The target was a cupin domain-containing protein from Paraburkholderia.

Target sequence: MQLLSMTPRIFKSPQPADFSAFSPVPQPVGQPVTQTRSTSESVPAPGMQVGIWEATPGVWHRQVTKREYSYFIEGHCFFTPYDGEPIEIKAGDSVFFPENSLGIWDIREVTRKAYLIMD

Starting minibinder sequence: MSRSERVLRFWRRELERLLPGKGEEFEALLRAGRFEEAYEVALEARPVFPDEAQERLERALEERRRRQ

Co-folded model of the target and the binder:
């Protein structure tokens, strides 16, 4: 039996030390190769992942097949579904990705988002 | 616009971005009903695209062929 936390969890604005090291994305498209890092937080809810994610300019194939809700804190990018038109995303925008929303990320400026990924 | 048509537009656009001239070639072959040749043009970008994207292309080409 998993006890749920009864106390709300605050995730403070991240400092550089709160992030993982930058890692290159899988399946990049050309140059530059996007580097990503994240804070990745544990939450007391099975099947949920939250965190702050940051990506440098570049193009690659989105790897997340789970549902995702993300709020874009800063930056400028496009997401192009494999069966759709480019979706322009700027700071202040939110995006909901249904399950299996695969396509291409095109990061134009260093981009940061707060994400919630759900089974 | 049908899902198949959206997939083909995606490939035309991304091929042109990666390999200048190849998106136009892909589109011209599609309009000519030369679907096997259009697929071969798309395969020039195969190392960059995952299997899921390629499978969607294959289905879209087959659907277009059946409707001509």
């Amino acid at each position: 039996m998993q006890l749920l936390s009864m106390t709300p969890r605050i995730f403070k604005s991240p400092q550089p030390a709160d992030f993982s090291a930058f890692s290159p994305v899988p399946q990049p498209v050309g140059q530059p190769v996007t580097q990503t890092r994240s804070t990745s937080e544990s939450v007391p809810a099975p099947g949920m992942q939250v965190g702050i994610w940051e990506a440098t300019p570049g193009v690659w194939h989105r790897q997340v097949t789970k549902r995702e809700y993300s709020y874009f804190i800063e930056g400028h990018c496009f997401f192009t579904p494999y069966d759709g038109e480019p979706i322009e995303i700027k700071a202040g925008d939110s995006v909901f990705f249904p399950e299996n929303s695969l396509g291409i990320w095109d990061i134009r400026e260093v981009t940061r988002k707060a994400y919630l990924i759900m089974d | 616009m049908s899902r198949s048509e959206r997939v083909l537009r995606f490939w035309r656009r991304e091929l042109e971005r990666l390999l200048p001239g190849k998106g136009e070639e892909f589109e011209a072959l599609l309009r000519a009903g030369r679907f096997e040749e259009a697929y071969e043009v798309a395969l020039e970008a195969r190392p960059v695209f995952p299997d899921e994207a390629q499978e969607r292309l294959e289905r879209a080409l087959e659907e277009r062929r059946r409707r001509q």

All structures and outcomes described here were computed, and none was confirmed by experiment.

## Trial 1: Arg6→Phe

Arg6→Phe altered the binder's first helix. The arginine had no assignable partner, since the starting design could not be placed reliably on the target. The model suggested that the mutation hindered recognition. The variant's position was equally uncertain, leaving no contacts to explain the loss, and the starting design remained the current lead.

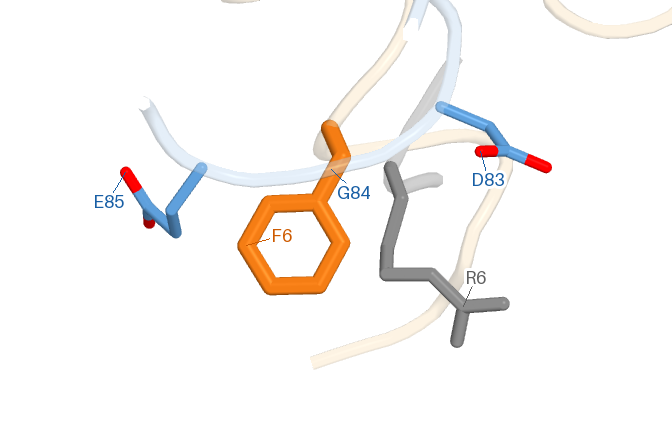
Arg6→Phe near target Asp83, Gly84 and Glu85, with the old side chain gray, the new one orange and target residues blue. Throughout, dashed lines are the polar contacts of just the one model drawn; the text counts only contacts that most of the models share.

## Trial 2: Phe10→Met and Pro50→Gly

Phe10→Met, in the first helix, was paired with Pro50→Gly, in a binder loop. Neither original residue had known contacts. Predicted binding suffered, and both mutations were discarded. The complex remained ill defined; losing an aromatic ring or loosening the loop could each have been responsible.

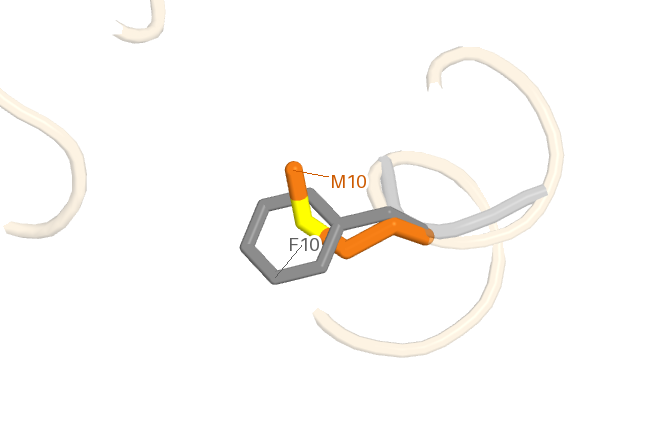
Phe10→Met, with the old binder laid onto the new pose and no target residue close enough to draw.

## Trial 3: Arg56→Met

Arg56→Met replaced a fourth-helix residue whose partners were likewise unknown. The variant was predicted to bind more tightly and became the current lead. A defined complex now emerged, with Met56 resting against target Tyr82 and Asp83. A flexible, nonpolar side chain probably suited the tyrosine ring better than a charged one.

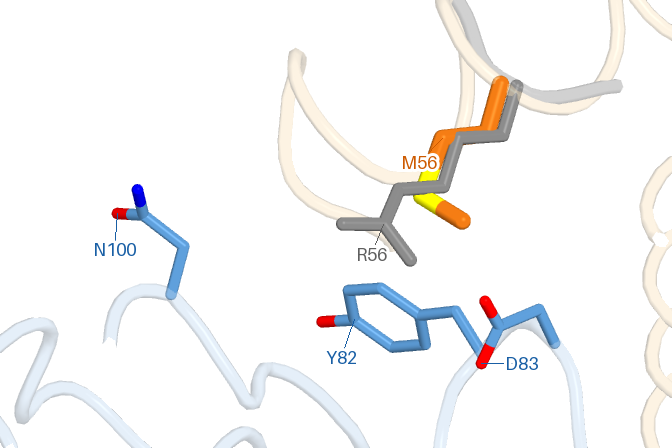
Arg56→Met beside target Tyr82, Asp83 and Asn100.

## Trial 4: Glu14→Trp

Glu14→Trp changed a first-helix residue that lay against Ile104, in a target strand. In simulations, the variant bound far less favorably than the current lead and was set aside. It could no longer be positioned with confidence. Tryptophan would ordinarily suit an isoleucine neighbor, so the contacts offered no explanation.

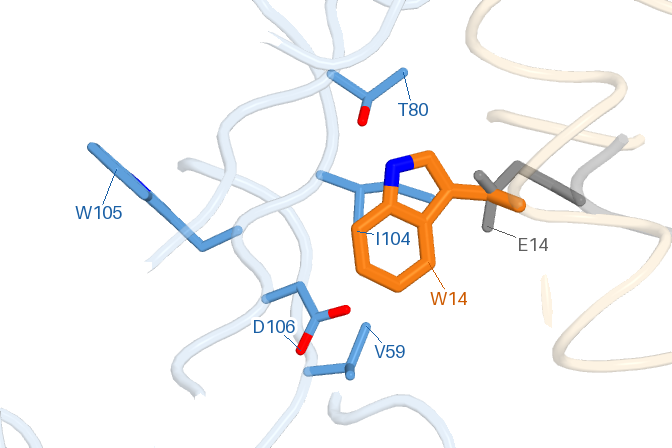
Glu14→Trp, laid onto the earlier design's pose, near target Val59, Thr80, Ile104, Trp105 and Asp106.

## Trial 5: Arg13→Ile

Arg13→Ile removed a first-helix arginine that engaged a target loop through a hydrogen bond to the Gly84 backbone, a salt bridge with Glu85 and contact with Pro86. Predicted affinity decreased, and the arginine was retained. The variant had no dependable binding position, plausibly because isoleucine could supply neither the charge nor the side-chain hydrogen bond.

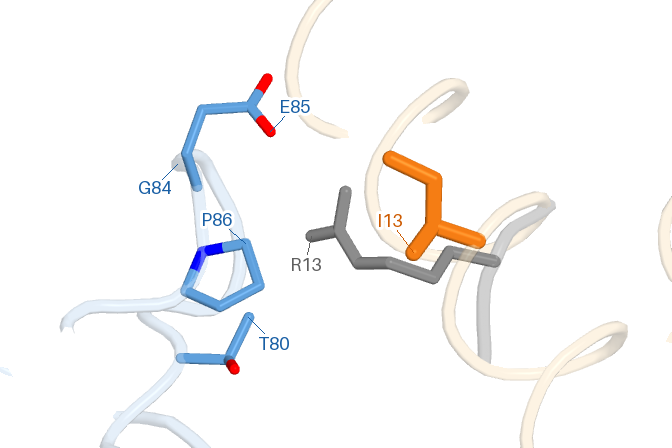
Arg13→Ile beside target Thr80, Gly84, Glu85 and Pro86.

## Trial 6: Glu14→Trp and Arg65→Ala

Glu14→Trp was combined with Arg65→Ala in the fourth helix. Glu14 touched target Ile104, whereas Arg65 had no persistent partner. The computed outcome was strongly positive for binding, and the double mutant became the current lead.

Trp14 covered target Val59 and Ile104, a nonpolar patch suited to its broad ring. Elsewhere, binder Arg13 lost its hydrogen bond to target Gly84, and binder Arg17 approached the like-charged target Arg108. Since Trp14 alone had fared badly, the gain evidently depended on Ala65, although that residue stayed clear of the target and its role was unexplained.

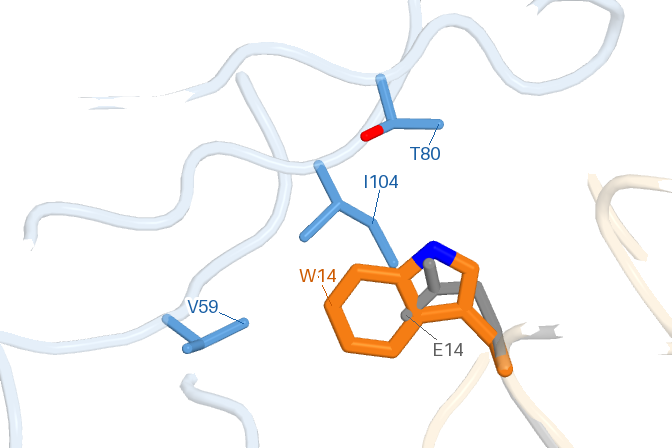
Glu14→Trp beside target Val59, Thr80 and Ile104.

## Trial 7: Pro47→Glu

Pro47→Glu altered a binder loop residue with no lasting target contact. The model indicated that the mutation severely hindered recognition, and it was rejected. The binder's placement became uncertain. The proline may have helped shape the loop in this sequence, but no lost contact accounted for the result.

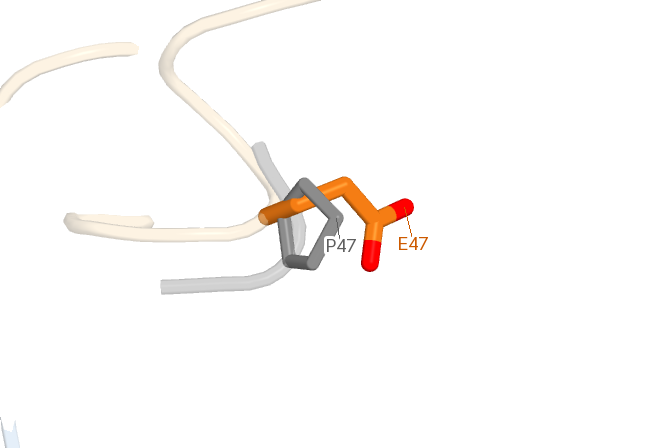
Pro47→Glu, laid onto the earlier design's pose, with no target residue close enough to draw.

## Trial 8: Ser2→Thr and Pro47→Glu

Pro47→Glu was next accompanied by Ser2→Thr, near the binder's amino terminus. Neither original residue touched the target consistently. Predicted binding suffered greatly, and the pair was dropped. Again no reliable complex formed, so the conservative change at position 2 apparently did not offset the loop mutation.

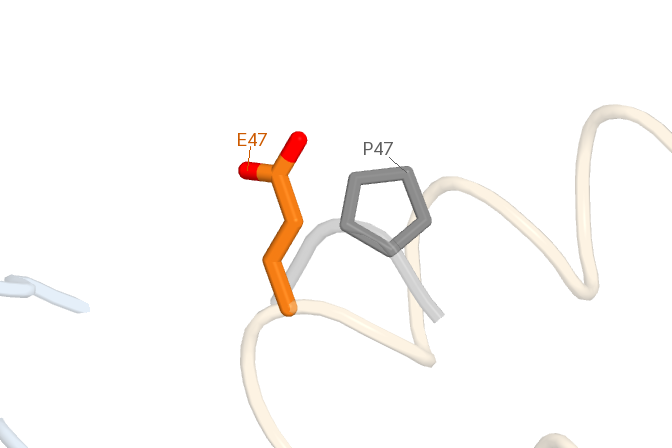
Pro47→Glu, with no target residue close enough to draw.

## Trial 9: Met1→Val

Met1→Val changed the binder's first residue, which had no regular partner on the target. Against the current lead, the variant was predicted to bind much more weakly and was not kept. Its orientation was unresolved, a large effect that the contacts did not explain.

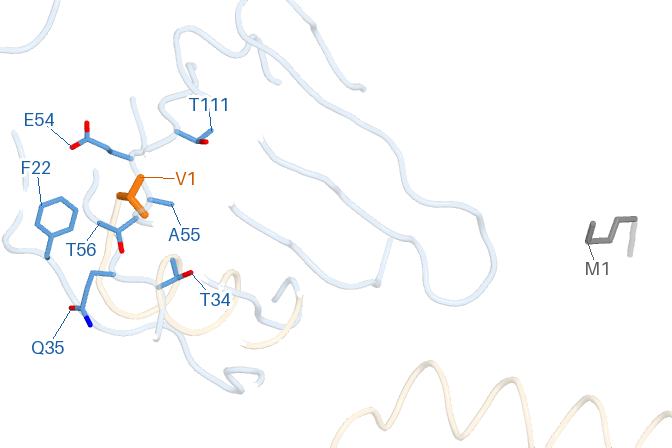
Met1→Val, laid onto the earlier design's pose, with target residues including Phe22, Thr34, Gln35 and Glu54.

## Trial 10: Arg6→His, Arg9→Lys, Trp14→Phe and Pro50→Leu

This trial combined Arg6→His, Arg9→Lys, Trp14→Phe and Pro50→Leu. Binder Arg6 lay against target Asp83 and hydrogen-bonded to its backbone, while Arg9 formed a salt bridge with target Glu85. Trp14 covered target Val59 and Ile104, and Pro50 met target His61 and Tyr82.

The simulated variant bound far less favorably, and the current lead stood. No trustworthy arrangement remained. Shorter side chains at positions 6, 9 and 14 may have fallen short of their partners, but no single mutation could be blamed.

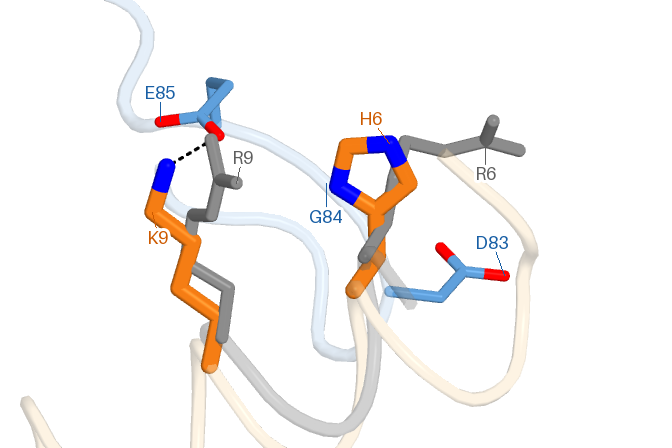
Arg6→His and Arg9→Lys near target Asp83, Gly84 and Glu85.

## Trial 11: Arg9→Asn and Trp14→Tyr

Arg9→Asn and Trp14→Tyr replaced, respectively, the binder's salt bridge partner for target Glu85 and its ring over target Val59 and Ile104. Predicted affinity fell sharply, and neither was adopted.

Asn9 only grazed Glu85. Tyr14 kept both nonpolar contacts and also touched and hydrogen-bonded to target Thr80, while binder Met56 lost contact with target Asp83. The new hydrogen bond apparently did not compensate for the missing charge, the smaller ring or both.

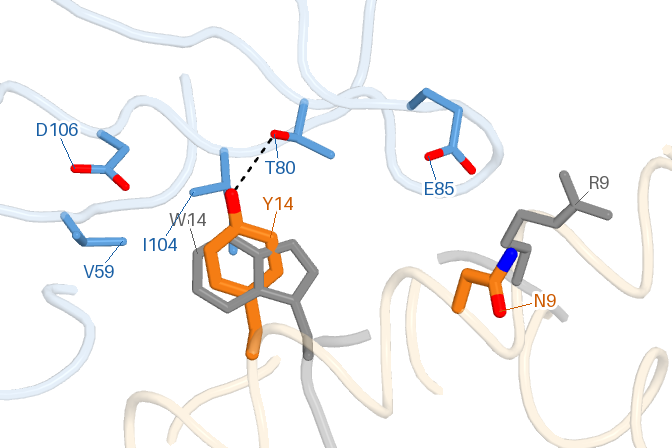
Trp14→Tyr and Arg9→Asn beside target Val59, Thr80, Glu85, Ile104 and Asp106.

## Trial 12: Met1→Val, Ser4→Ala, Pro47→Glu and Gln54→Phe

Met1→Val and Pro47→Glu returned alongside Ser4→Ala in the first helix and Gln54→Phe in the fourth. None of the original residues maintained contact with the target. The computed outcome was positive for binding, and all four entered the current lead.

The replacements also stayed off the target, but binder Phe49 gained contact with target Ile104. Val1 and Glu47 had each been unfavorable alone, so their effects depended on context. The helical mutations may have adjusted the binder's fold, though neither was tested separately.

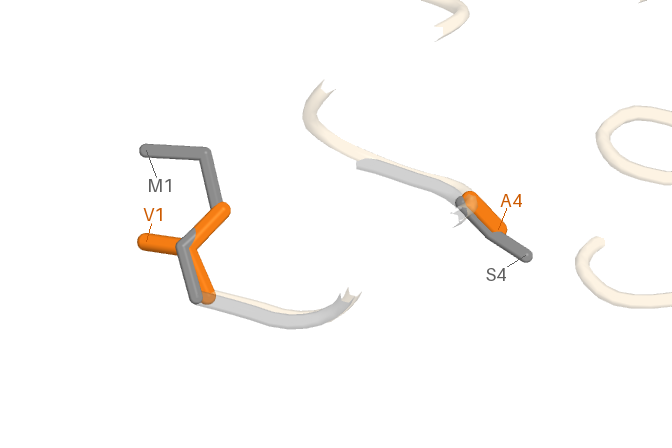
Met1→Val and Ser4→Ala, with no target residue close enough to draw.

## Trial 13: Val48→Leu

Val48→Leu lengthened a binder loop residue that touched target Val29 and made a backbone hydrogen bond to target His61. The model suggested enhanced recognition, and the mutation was carried forward. Leu48 preserved the hydrogen bond but lost the Val29 contact, so the contacts did not account for the gain.

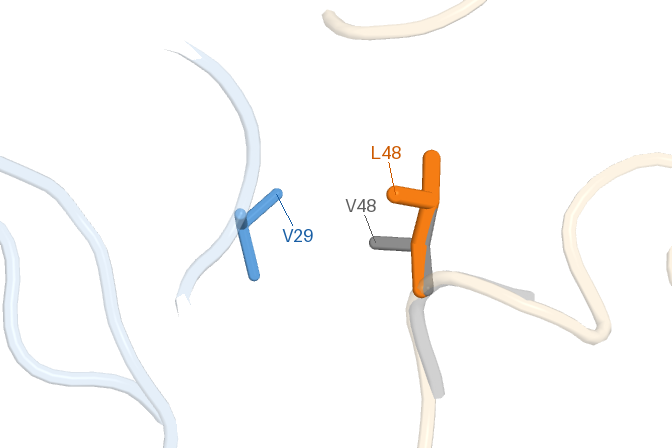
Val48→Leu beside target Val29.

## Trial 14: Phe49→Glu

Phe49→Glu put a charge in place of a binder loop ring that rested on target His61 and Ile104. Predicted binding suffered heavily, and phenylalanine was retained. The variant lacked a well-defined position, perhaps because a carboxylate was costly to bury beside the isoleucine.

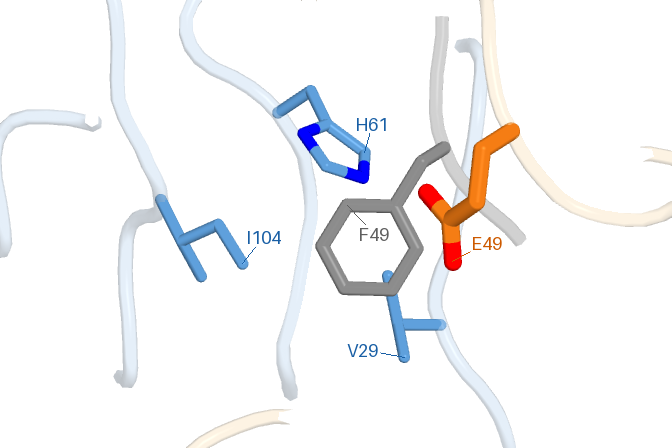
Phe49→Glu, laid onto the earlier design's pose, near target Val29, His61 and Ile104.

## Trial 15: Phe10→Lys

Phe10→Lys replaced a first-helix ring nestled among target Thr80, Pro81, Tyr82 and Ile104. The variant was predicted to bind far more weakly than the current lead and was discarded. It could not be placed reliably. This largely nonpolar site probably favored a broad aromatic ring, consistent with the earlier loss when methionine was tried in a double mutant.

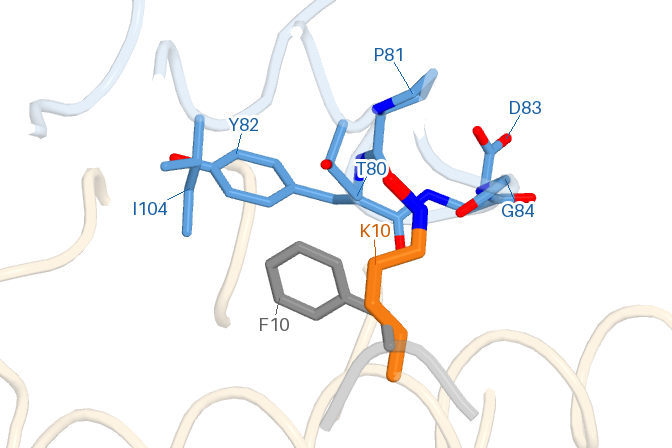
Phe10→Lys among target Thr80, Pro81, Tyr82, Asp83, Gly84 and Ile104.

## Trial 16: Val7→Phe

Val7→Phe enlarged a first-helix residue lying against target Asp83. In simulations, the variant bound much less favorably, so valine stayed. The complex lost its definition, possibly because the ring crowded the target loop where the helix approached it closely.

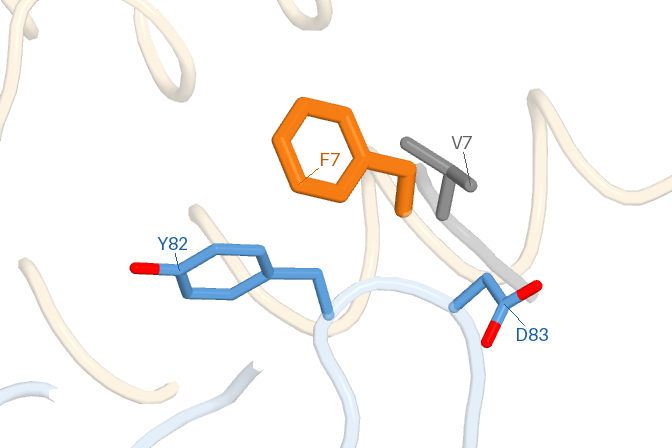
Val7→Phe beside target Tyr82 and Asp83.

## Trial 17: Phe49→Tyr

Phe49→Tyr added a hydroxyl to the binder ring touching target His61 and Ile104. Predicted affinity decreased markedly, and the current lead was unchanged. Tyr49 kept both contacts, which therefore did not explain the loss. The hydroxyl may have reached a spot that accommodated polar groups poorly.

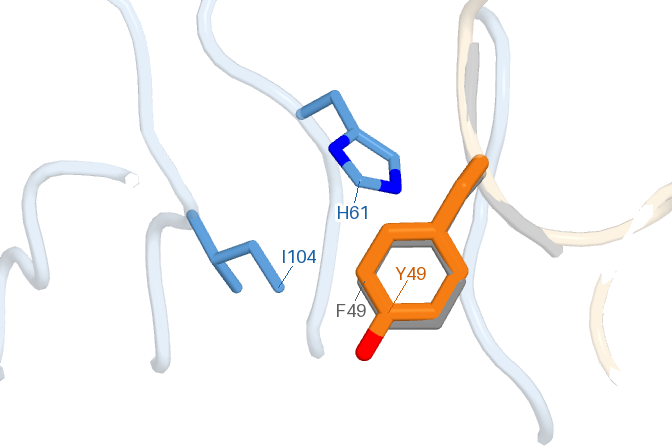
Phe49→Tyr beside target His61 and Ile104.

## Trial 18: Phe49→Thr, Pro50→Met and Glu52→Tyr

Phe49→Thr and Pro50→Met in the loop were combined with Glu52→Tyr in the fourth helix. On the target, Phe49 touched His61 and Ile104, Pro50 touched His61 and Tyr82, and Glu52 touched Leu102. The computed outcome was positive for binding, and this variant became the current lead.

Thr49 only brushed target His61, Met50 met target Gln27 and His61, and Tyr52 spanned target Tyr82 and Leu102. Binder Arg13 regained its hydrogen bond to target Gly84 but left Pro86, and binder Trp14 reached target Val29. Binder Arg9 lost its salt bridge to target Glu85, and binder Phe10 left target Pro81. The new packing at positions 50 and 52 may have outweighed the missing ring at 49, but the contributions could not be separated.

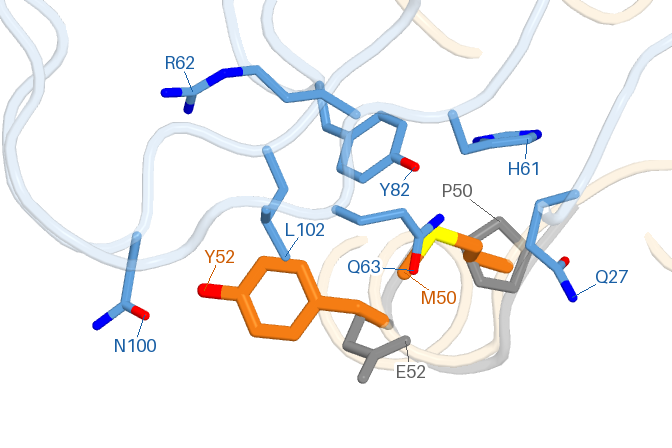
Pro50→Met and Glu52→Tyr among target Gln27, His61, Arg62, Gln63, Tyr82, Asn100 and Leu102.

## Trial 19: Arg3→Ser, Arg13→His and Leu48→Ala

Arg3→Ser, Arg13→His and Leu48→Ala shortened three binder side chains. Arg3 formed a salt bridge with target Asp83, while Arg13 formed one with target Glu85 and hydrogen-bonded to the Gly84 backbone. Leu48, by now touching target Val29, retained its backbone hydrogen bond to target His61.

The model suggested severely hindered recognition, and the variant was rejected. The binder shifted, and none of the replacements held a target contact. Removing two charged anchors and a nonpolar contact together probably left too little to maintain the original placement.

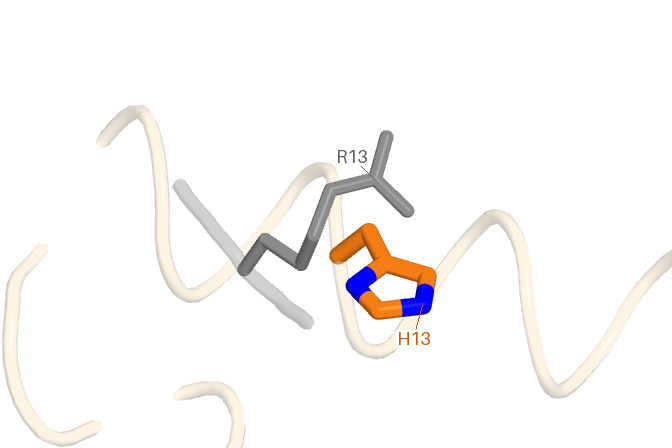
Arg13→His, with the old binder laid onto the new pose and no target residue close enough to draw.

## The resulting design and the target's preferences

The best design came from trial 18 and accumulated the mutations of trials 3, 6, 12, 13 and 18. It was predicted to bind far better than the starting design, through a confidently modelled interface.

Final sequence: VSRAERVLRFWRRWLERLLPGKGEEFEALLRAGRFEEAYEVALEARELTMDYAFEMLERALEERARRQ

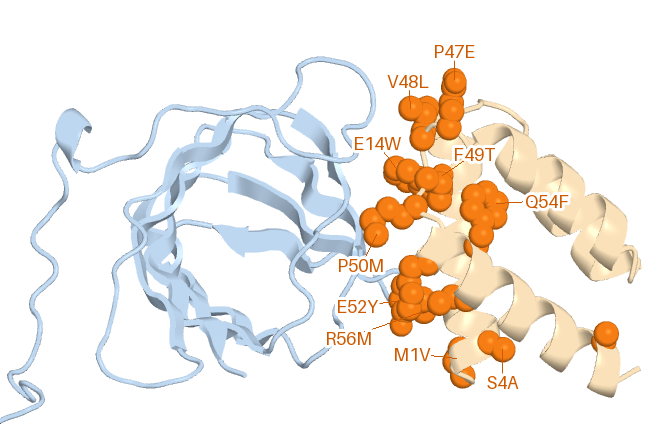
The whole final complex, with the target pale blue, the binder pale orange and side chains that differ from the start as orange spheres.

The predictions favored nonpolar packing bordered by positive charge. In the binder's first helix, aromatic Phe10 covered target Thr80, Tyr82 and Ile104, and Trp14 covered target Val29 and Ile104. Long, basic side chains matched the target's acidic residues: binder Arg3 paired with Asp83, Arg13 with Glu85 and Arg17 with Asp106. Binder Arg6 and Arg13 also hydrogen-bonded to the target backbone at Asp83 and Gly84, respectively, while compact Val7 fitted against Asp83.

In the binder's loop and fourth helix, the predictions favored uncharged packing residues. Leu48 met target Val29 and made a backbone hydrogen bond to His61, and Met50 lay against target Gln27 and His61. Binder Tyr52, Ala53 and Met56 gathered around target Tyr82, with Tyr52 extending to Leu102 and Met56 to Asp83.

The predictions argued against bulk at binder position 7, lysine at 10, loss of the arginine at 13, and glutamate or tyrosine at 49, although threonine was accepted there alongside neighboring changes. Smaller rings at 14 fared poorly, but were tried only with other mutations. Even the favored Trp14 depended on a change away from the interface, so these preferences were best read in the context of the whole binder.